# Design review: a minibinder against a Streptomyces DUF4158 protein

The starting design is an 87-residue minibinder that lays a helix, three strands and their loops against a DUF4158 domain-containing protein from Streptomyces.

Target, possibly one domain of the full protein: MRQEWEPEDLIEVWTLLEDDMKRLRNKSGANRLGFALLLKFFEVEARFPESAGEIPEPVVSYVAQQVKVPAEEWASYDWAGRAITRHRSETRAAYKFRESSRSCPCACWCPAPRCLPRVPLPEVR

Starting design: GMSEEQKRVADEFAILVHEVADDGNRVYYGERGERFVIAVELARNVELDINLSKADLRRMARDAGALEAEKREVRRRILEAQRRAAQ

Here is the predicted structure of the unmutated complex.
């Protein structure tokens, strides 16, 4: 993640749009700020941050202003909790990510007939 | 979107990820801009993201050596991430 941001670049990259704000309707405090940061980080990086420290303070502050949550709440975001798991799932859904399975691992686009059930050959007797 | 040849290469990586990952690991995929992404949830709140450019997918569809080299690198990354997550 890029660590230095000029003000004009912050505005260009980290401004929440109407669709982003709609996704925040049921969130408050640290969860509101944390979800907004995860959502925008995913838009920029196509991945989630590995830790809170990966996101520079100017980015946190700018997003915090927009969602009307004190930037200090970022420290209260629980990286081990259930909320972050849900926030990641919501973010993937917003960007139309799909879950892959061992019975149909195709990233695709595969119709069901080509995605055969997993055959447990080593354990079949 | 992706072409049929890019989809076939992407499928090979999805299959590879499932071969190397543990049965309990959840796997997600999607497109974001010019990237195809496979996300591997190795443990609660521990994730490895495999980003492959759509241009690289096309190149690997036409260059078997490039495809095999990238498969080796992806396998290495998954195994290393699993090792780190087990600590």

The binder's first strand pairs with the backbone of target R98 and S100, while its first helix follows the same target loop out to W109. Further along the binder, N45, E47 and D49 meet target T85, R92 and R47, respectively.

All structures and outcomes here are computed, the outcomes from predicted interface scores, and none has been measured. Each mutant is made from the best design so far, the incumbent, and compared with it. Residues belong to the binder unless labelled as the target's.

## N45→M

This mutant is inferior by the score. In its loop, N45 hydrogen-bonds to target T85 and the backbone of target W79 and A80. Methionine lacks the amide for those bonds, which may be why the mutant cannot be placed reliably on the target.

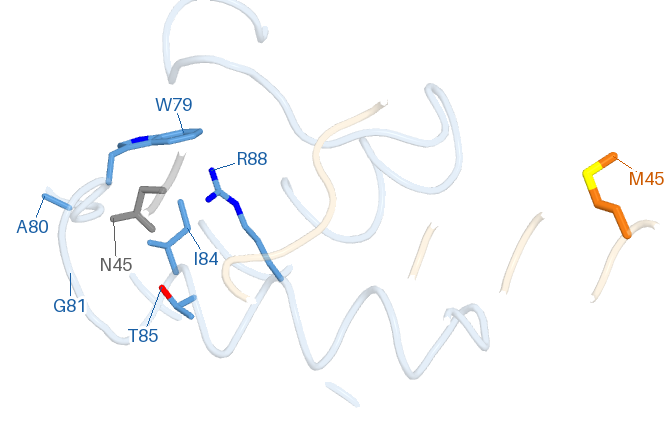
N45→M overlaid on the incumbent's pose near target W79, A80 and T85, with the old side chain gray, the new one orange and target residues blue. Dashes in these pictures mark polar contacts in a single prediction; the text goes by what most predictions agree on, which may be fewer bonds.

## A21→K/G30→L

The pair is inferior by the score. The backbone of loop residue A21 hydrogen-bonds to target R102, and G30, in the first strand, grazes target F97. The mutant's placement is uncertain; either larger side chain could be hard to accommodate.

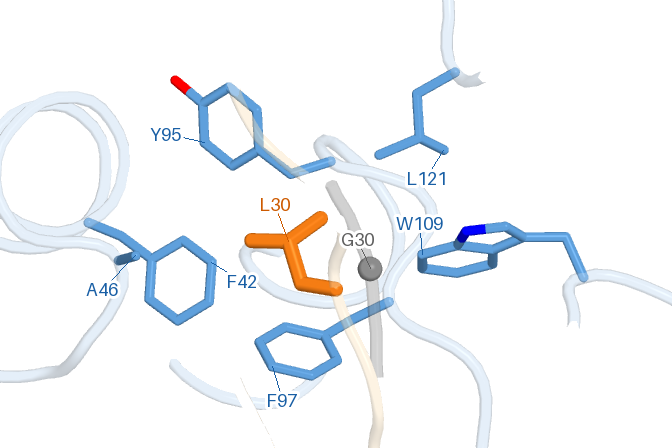
G30→L with target F42, Y95, F97 and W109.

## Y28→L/N45→M

By the score, this combination is inferior. First-strand Y28 lies against target R92, R98 and E99, and the mutant has no dependable binding pose. Since N45→M is unfavorable alone, the leucine's own effect is unknown.

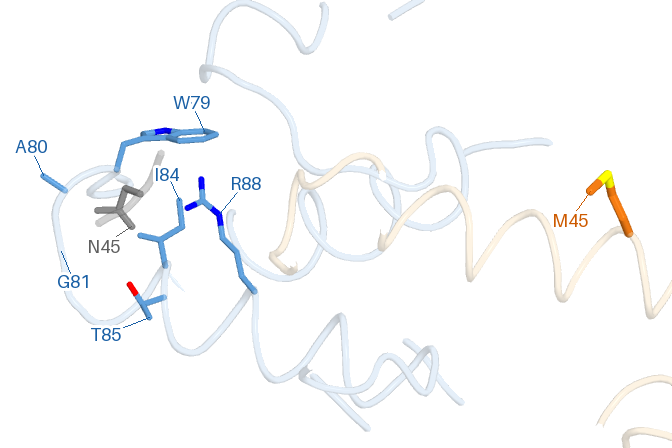
N45→M overlaid on the incumbent's pose, with target W79, A80, T85 and R88.

## V27→Y

Tyrosine here is inferior by the score. V27 pairs backbone to backbone with target S100 and rests against it. No convincing complex is predicted for the mutant, perhaps because the large ring disrupts a pairing that suits compact, strand-favoring valine.

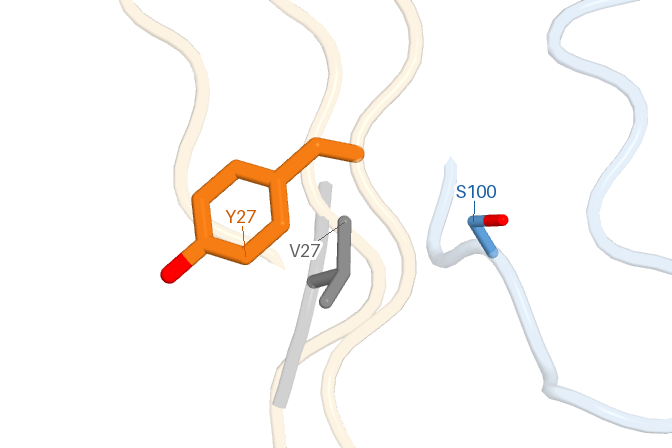
V27→Y overlaid on the incumbent's pose beside target S100.

## E19→Q

The score is about level, so the incumbent stays. Both glutamate and glutamine only brush target R102 from the first helix. A few contacts shift elsewhere, but the negative charge at this position appears dispensable.

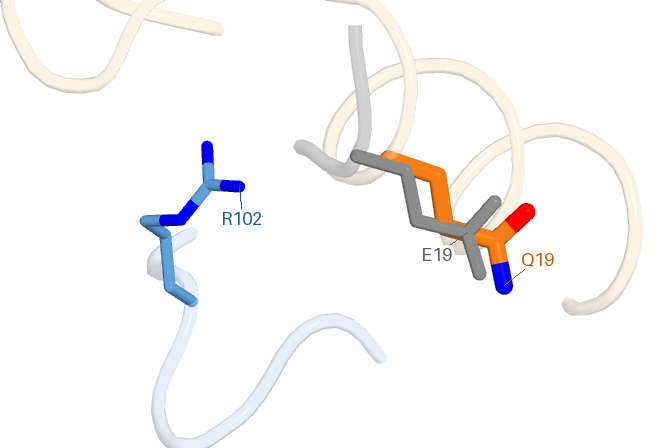
E19→Q beside target R102.

## D11→R/E31→F

This mutant is comparable by the score and is not kept. Helix residue D11 contacts target C106 and hydrogen-bonds to the backbone of target A107, whereas arginine only skims that loop. In the first strand, phenylalanine replaces the marginal contacts of E31 with packing against target L121. A loss and a gain may cancel, or neither may matter much.

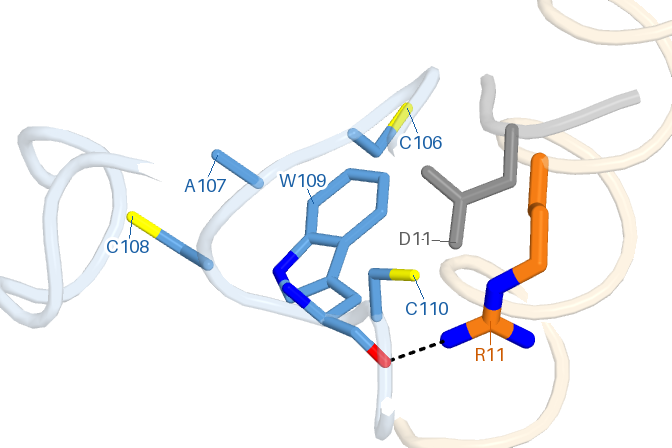
D11→R with target C106, A107, W109 and C110.

## R44→F

The score hardly moves, and arginine is retained. Loop residue R44 hydrogen-bonds to the backbone of target G81 but sits near the like charge of target R82. Phenylalanine removes both the bond and the repulsion and lies against target A80 and R82, apparently an even trade.

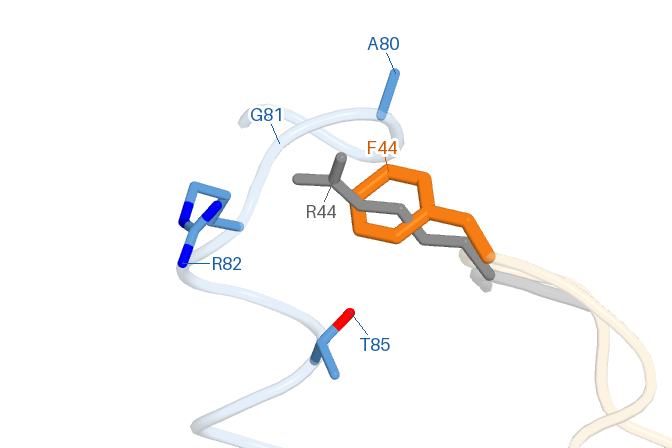
R44→F with target A80, G81 and R82.

## E19→S

Serine is on a par with the incumbent by the score and is set aside. Like glutamate, it makes only glancing contact with target R102, again suggesting a peripheral position. Elsewhere, N45 loses its hydrogen bonds to target A80 and T85 without evident cost, so those bonds alone may not explain the N45→M result.

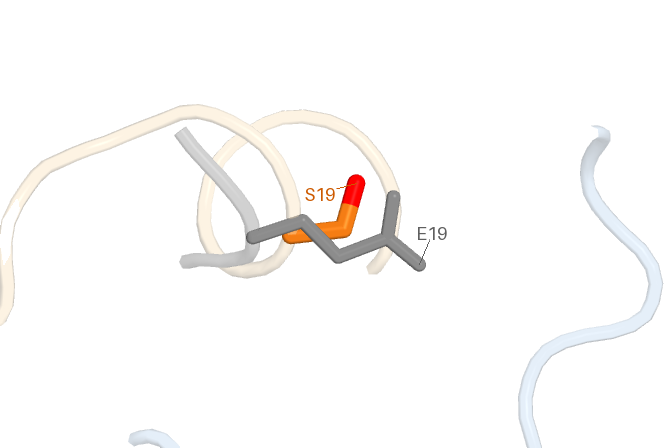
E19→S, with no target residue near enough to draw.

## D22→E

The score is essentially unchanged, leaving the starting design as incumbent. D22 hydrogen-bonds to target R102 through its loop backbone. Glutamate keeps the charge but scarcely reaches that residue, which suggests this bond contributes little.

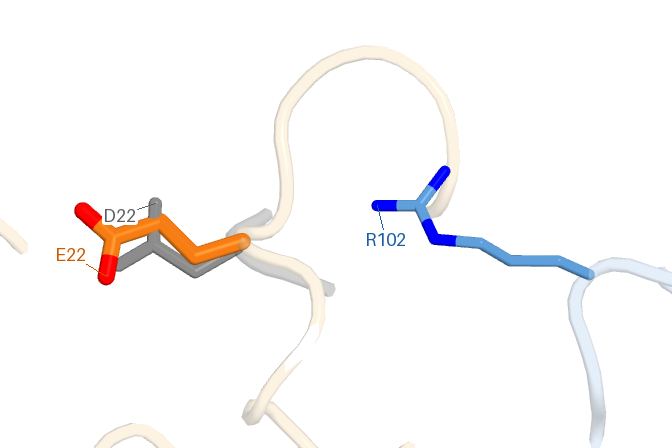
D22→E beside target R102.

## K7→G/D49→W

This mutant is far superior by the score, and both mutations carry forward. On the third strand, D49 contacts only target R47, while tryptophan spreads across target F42, A46, R47 and F48. E47 also gains a salt bridge to target R88. In the helix, glycine gives up most of the contact between K7 and target W109. Covering a largely nonpolar patch with an indole ring is a plausible explanation, though this pair alone cannot assign the credit.

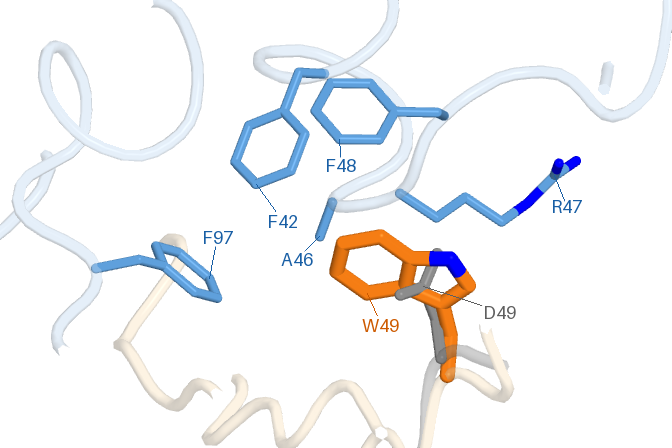
D49→W with target F42, A46, R47 and F48.

## F36→I/R44→K

Together these are far inferior by the score. In the incumbent, second-strand F36 rests on target A107, and R44 hydrogen-bonds to the backbone of target A80 and G81. The mutant has no trustworthy pose. The earlier tolerance of R44→F casts suspicion on losing the F36 ring, but neither mutation is tested alone.

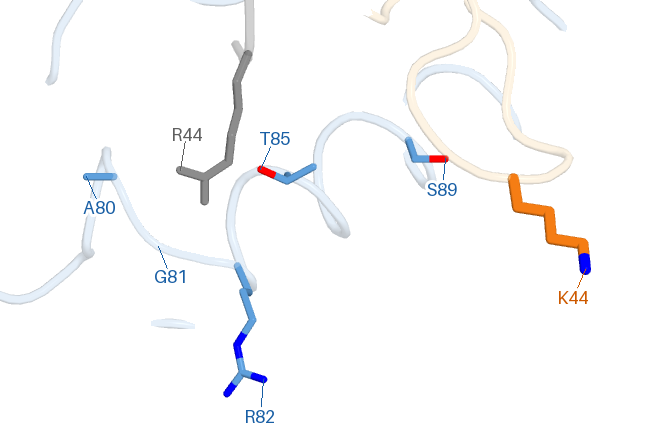
R44→K overlaid on the incumbent's pose near target A80, G81 and R82.

## R32→M

Methionine is far superior by the score and joins the incumbent. From the first strand, R32 hydrogen-bonds to the backbone of target E43 and contacts target E43, A46, Y95 and F97. Methionine loses the bond, keeps the packing and adds target F42. This aromatic-rich site probably prefers a flexible nonpolar chain to a charge that is costly to bury.

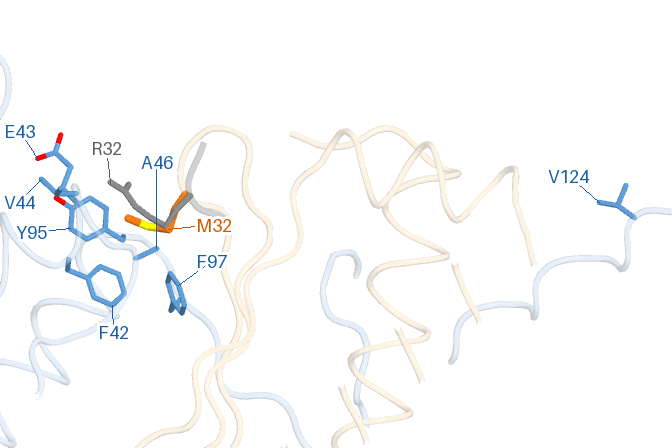
R32→M among target F42, E43, A46, Y95 and F97.

## Y28→F

By the score this is about a tie, so tyrosine stays. Phenylalanine still lies against target R92 and E99, though no longer target R98. The hydroxyl seems to add little.

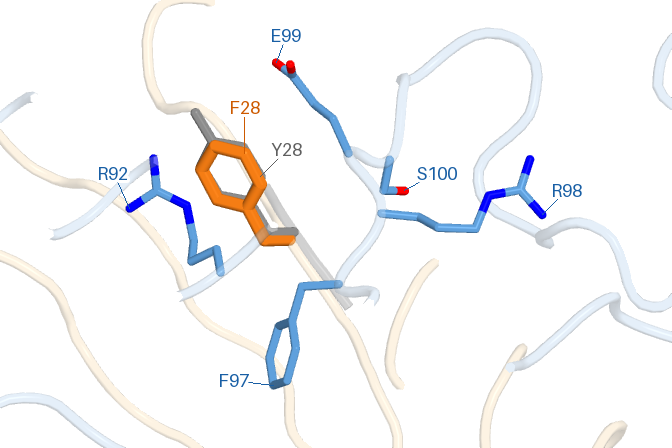
Y28→F with target R92, R98 and E99.

## R8→W/E19→Y

The double mutant is far inferior by the score. On the incumbent's first helix, R8 contacts target L121 and E19 lightly touches target R102. With both replaced by bulky aromatics, the prediction finds no reliable arrangement, and the contacts do not reveal which is responsible.

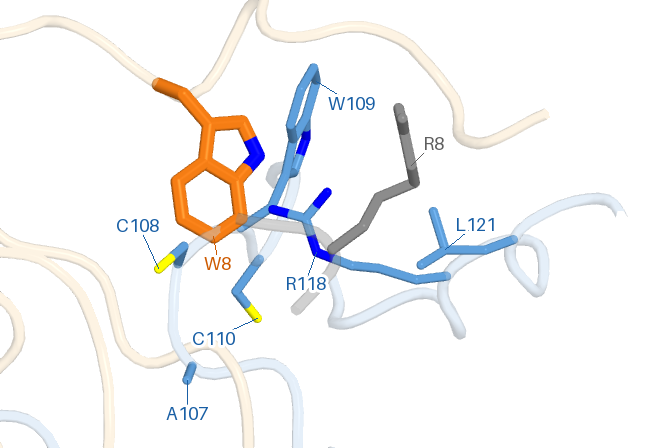
R8→W overlaid on the incumbent's pose near target W109, R118 and L121.

## D11→E/Y28→F

This pair scores about the same and is not adopted. Glutamate keeps the contact with target C106 but exchanges hydrogen bonds to the backbone of target A107 and C108 for a salt bridge with target R114. F28 behaves as it does alone, so the exchange at position 11 looks roughly neutral.

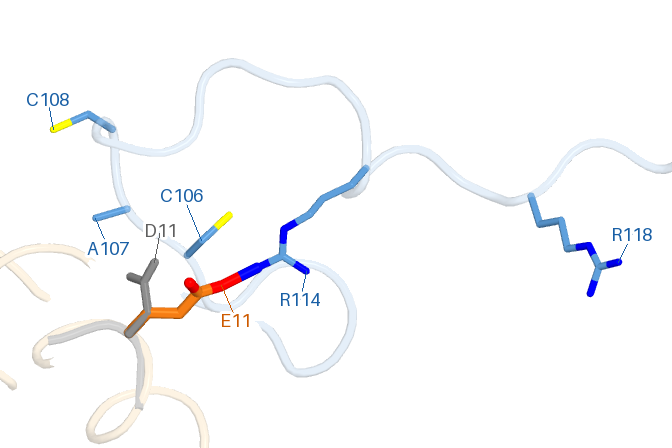
D11→E with target C106, A107, C108 and R114.

## G7→K

Restoring lysine leaves the score level, and glycine remains. G7 has no consistent target contact, while lysine again lies against target W109. This indifference points to D49→W as the source of the earlier paired gain.

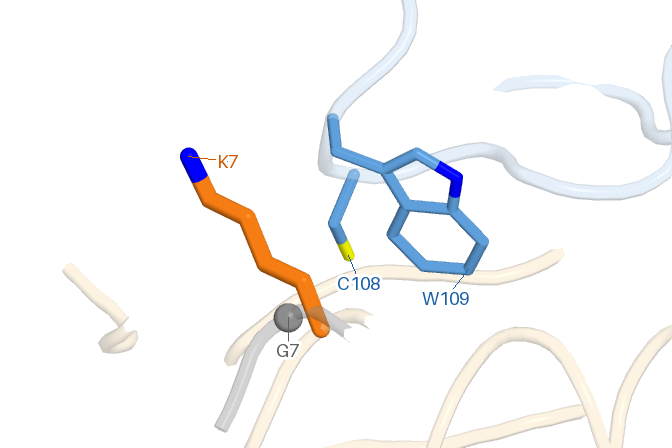
G7→K with target C108 and W109.

## N51→H

This mutant is superior by the score and becomes the incumbent. On the third strand, N51 hardly reaches target A46; histidine both packs against it and hydrogen-bonds to its backbone. The polar ring plausibly extends the patch already covered by M32 and W49.

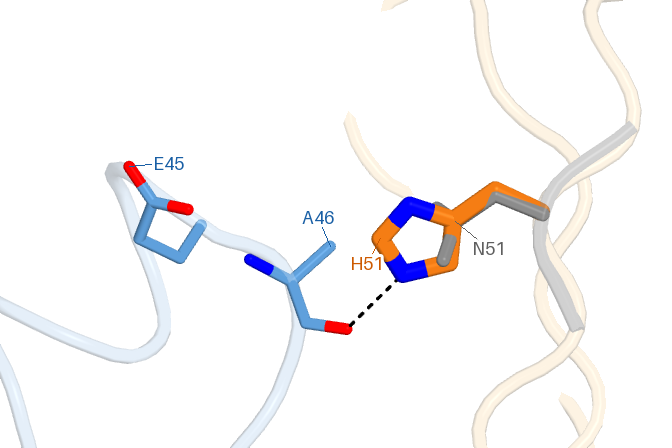
N51→H with target E45 and A46.

## N45→D

Aspartate is equivalent by the score and is not carried forward. It keeps the hydrogen bond to target T85 and forms a salt bridge with target R88, possibly offset by R44 approaching the like charge of target R82. Set beside N45→M, made in an earlier background, this suggests that the site prefers short polar side chains.

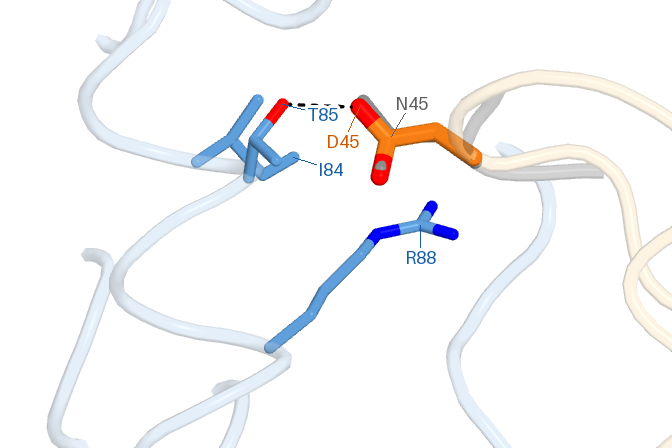
N45→D with target I84, T85 and R88.

## The final design: K7→G/R32→M/D49→W/N51→H

The best design overall: GMSEEQGRVADEFAILVHEVADDGNRVYYGEMGERFVIAVELARNVELWIHLSKADLRRMARDAGALEAEKREVRRRILEAQRRAAQ

It is far superior to the starting design by the score, and its interface is predicted with confidence.

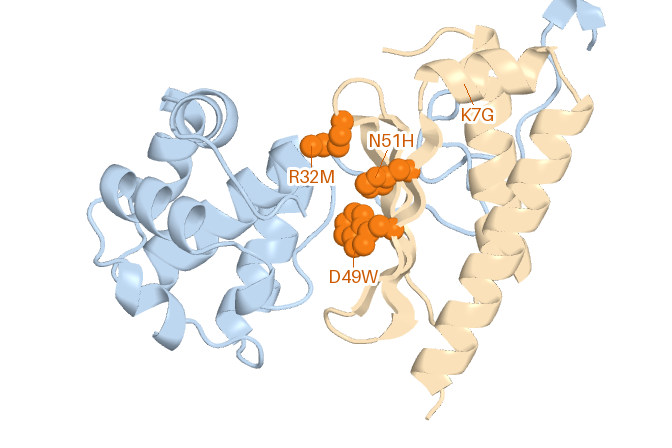
The final complex, with the target pale blue, the binder pale orange and the side chains that differ from the start as orange spheres.

## What this target wants from a binder

The predictions chiefly favor covering the target patch formed by F42, A46, F48, Y95 and F97. They prefer a flexible nonpolar side chain at binder position 32, a large aromatic at 49, and a hydrogen-bonding ring at 51 that reaches the backbone of target A46. Methionine, tryptophan and histidine fill these roles, though they are the only replacements tried there.

The modelled interface also rests on V27 and Y29 pairing with the backbone of target S100 and R98. Around them, H18 bonds to target S100, F36 sits on target A107, and D23 and R26 form salt bridges with target R102 and E99. Most of these positions are untested by mutation. The predictions favor compact valine at 27 and a short polar residue at 45, and accept either tyrosine or phenylalanine at 28.

Positions 7, 11, 19, 22 and 44 tolerate some changes without predicted benefit. The changes to avoid are V27→Y and N45→M, along with the pairs A21→K/G30→L, F36→I/R44→K and R8→W/E19→Y, whose predicted penalties cannot be assigned to a single mutation.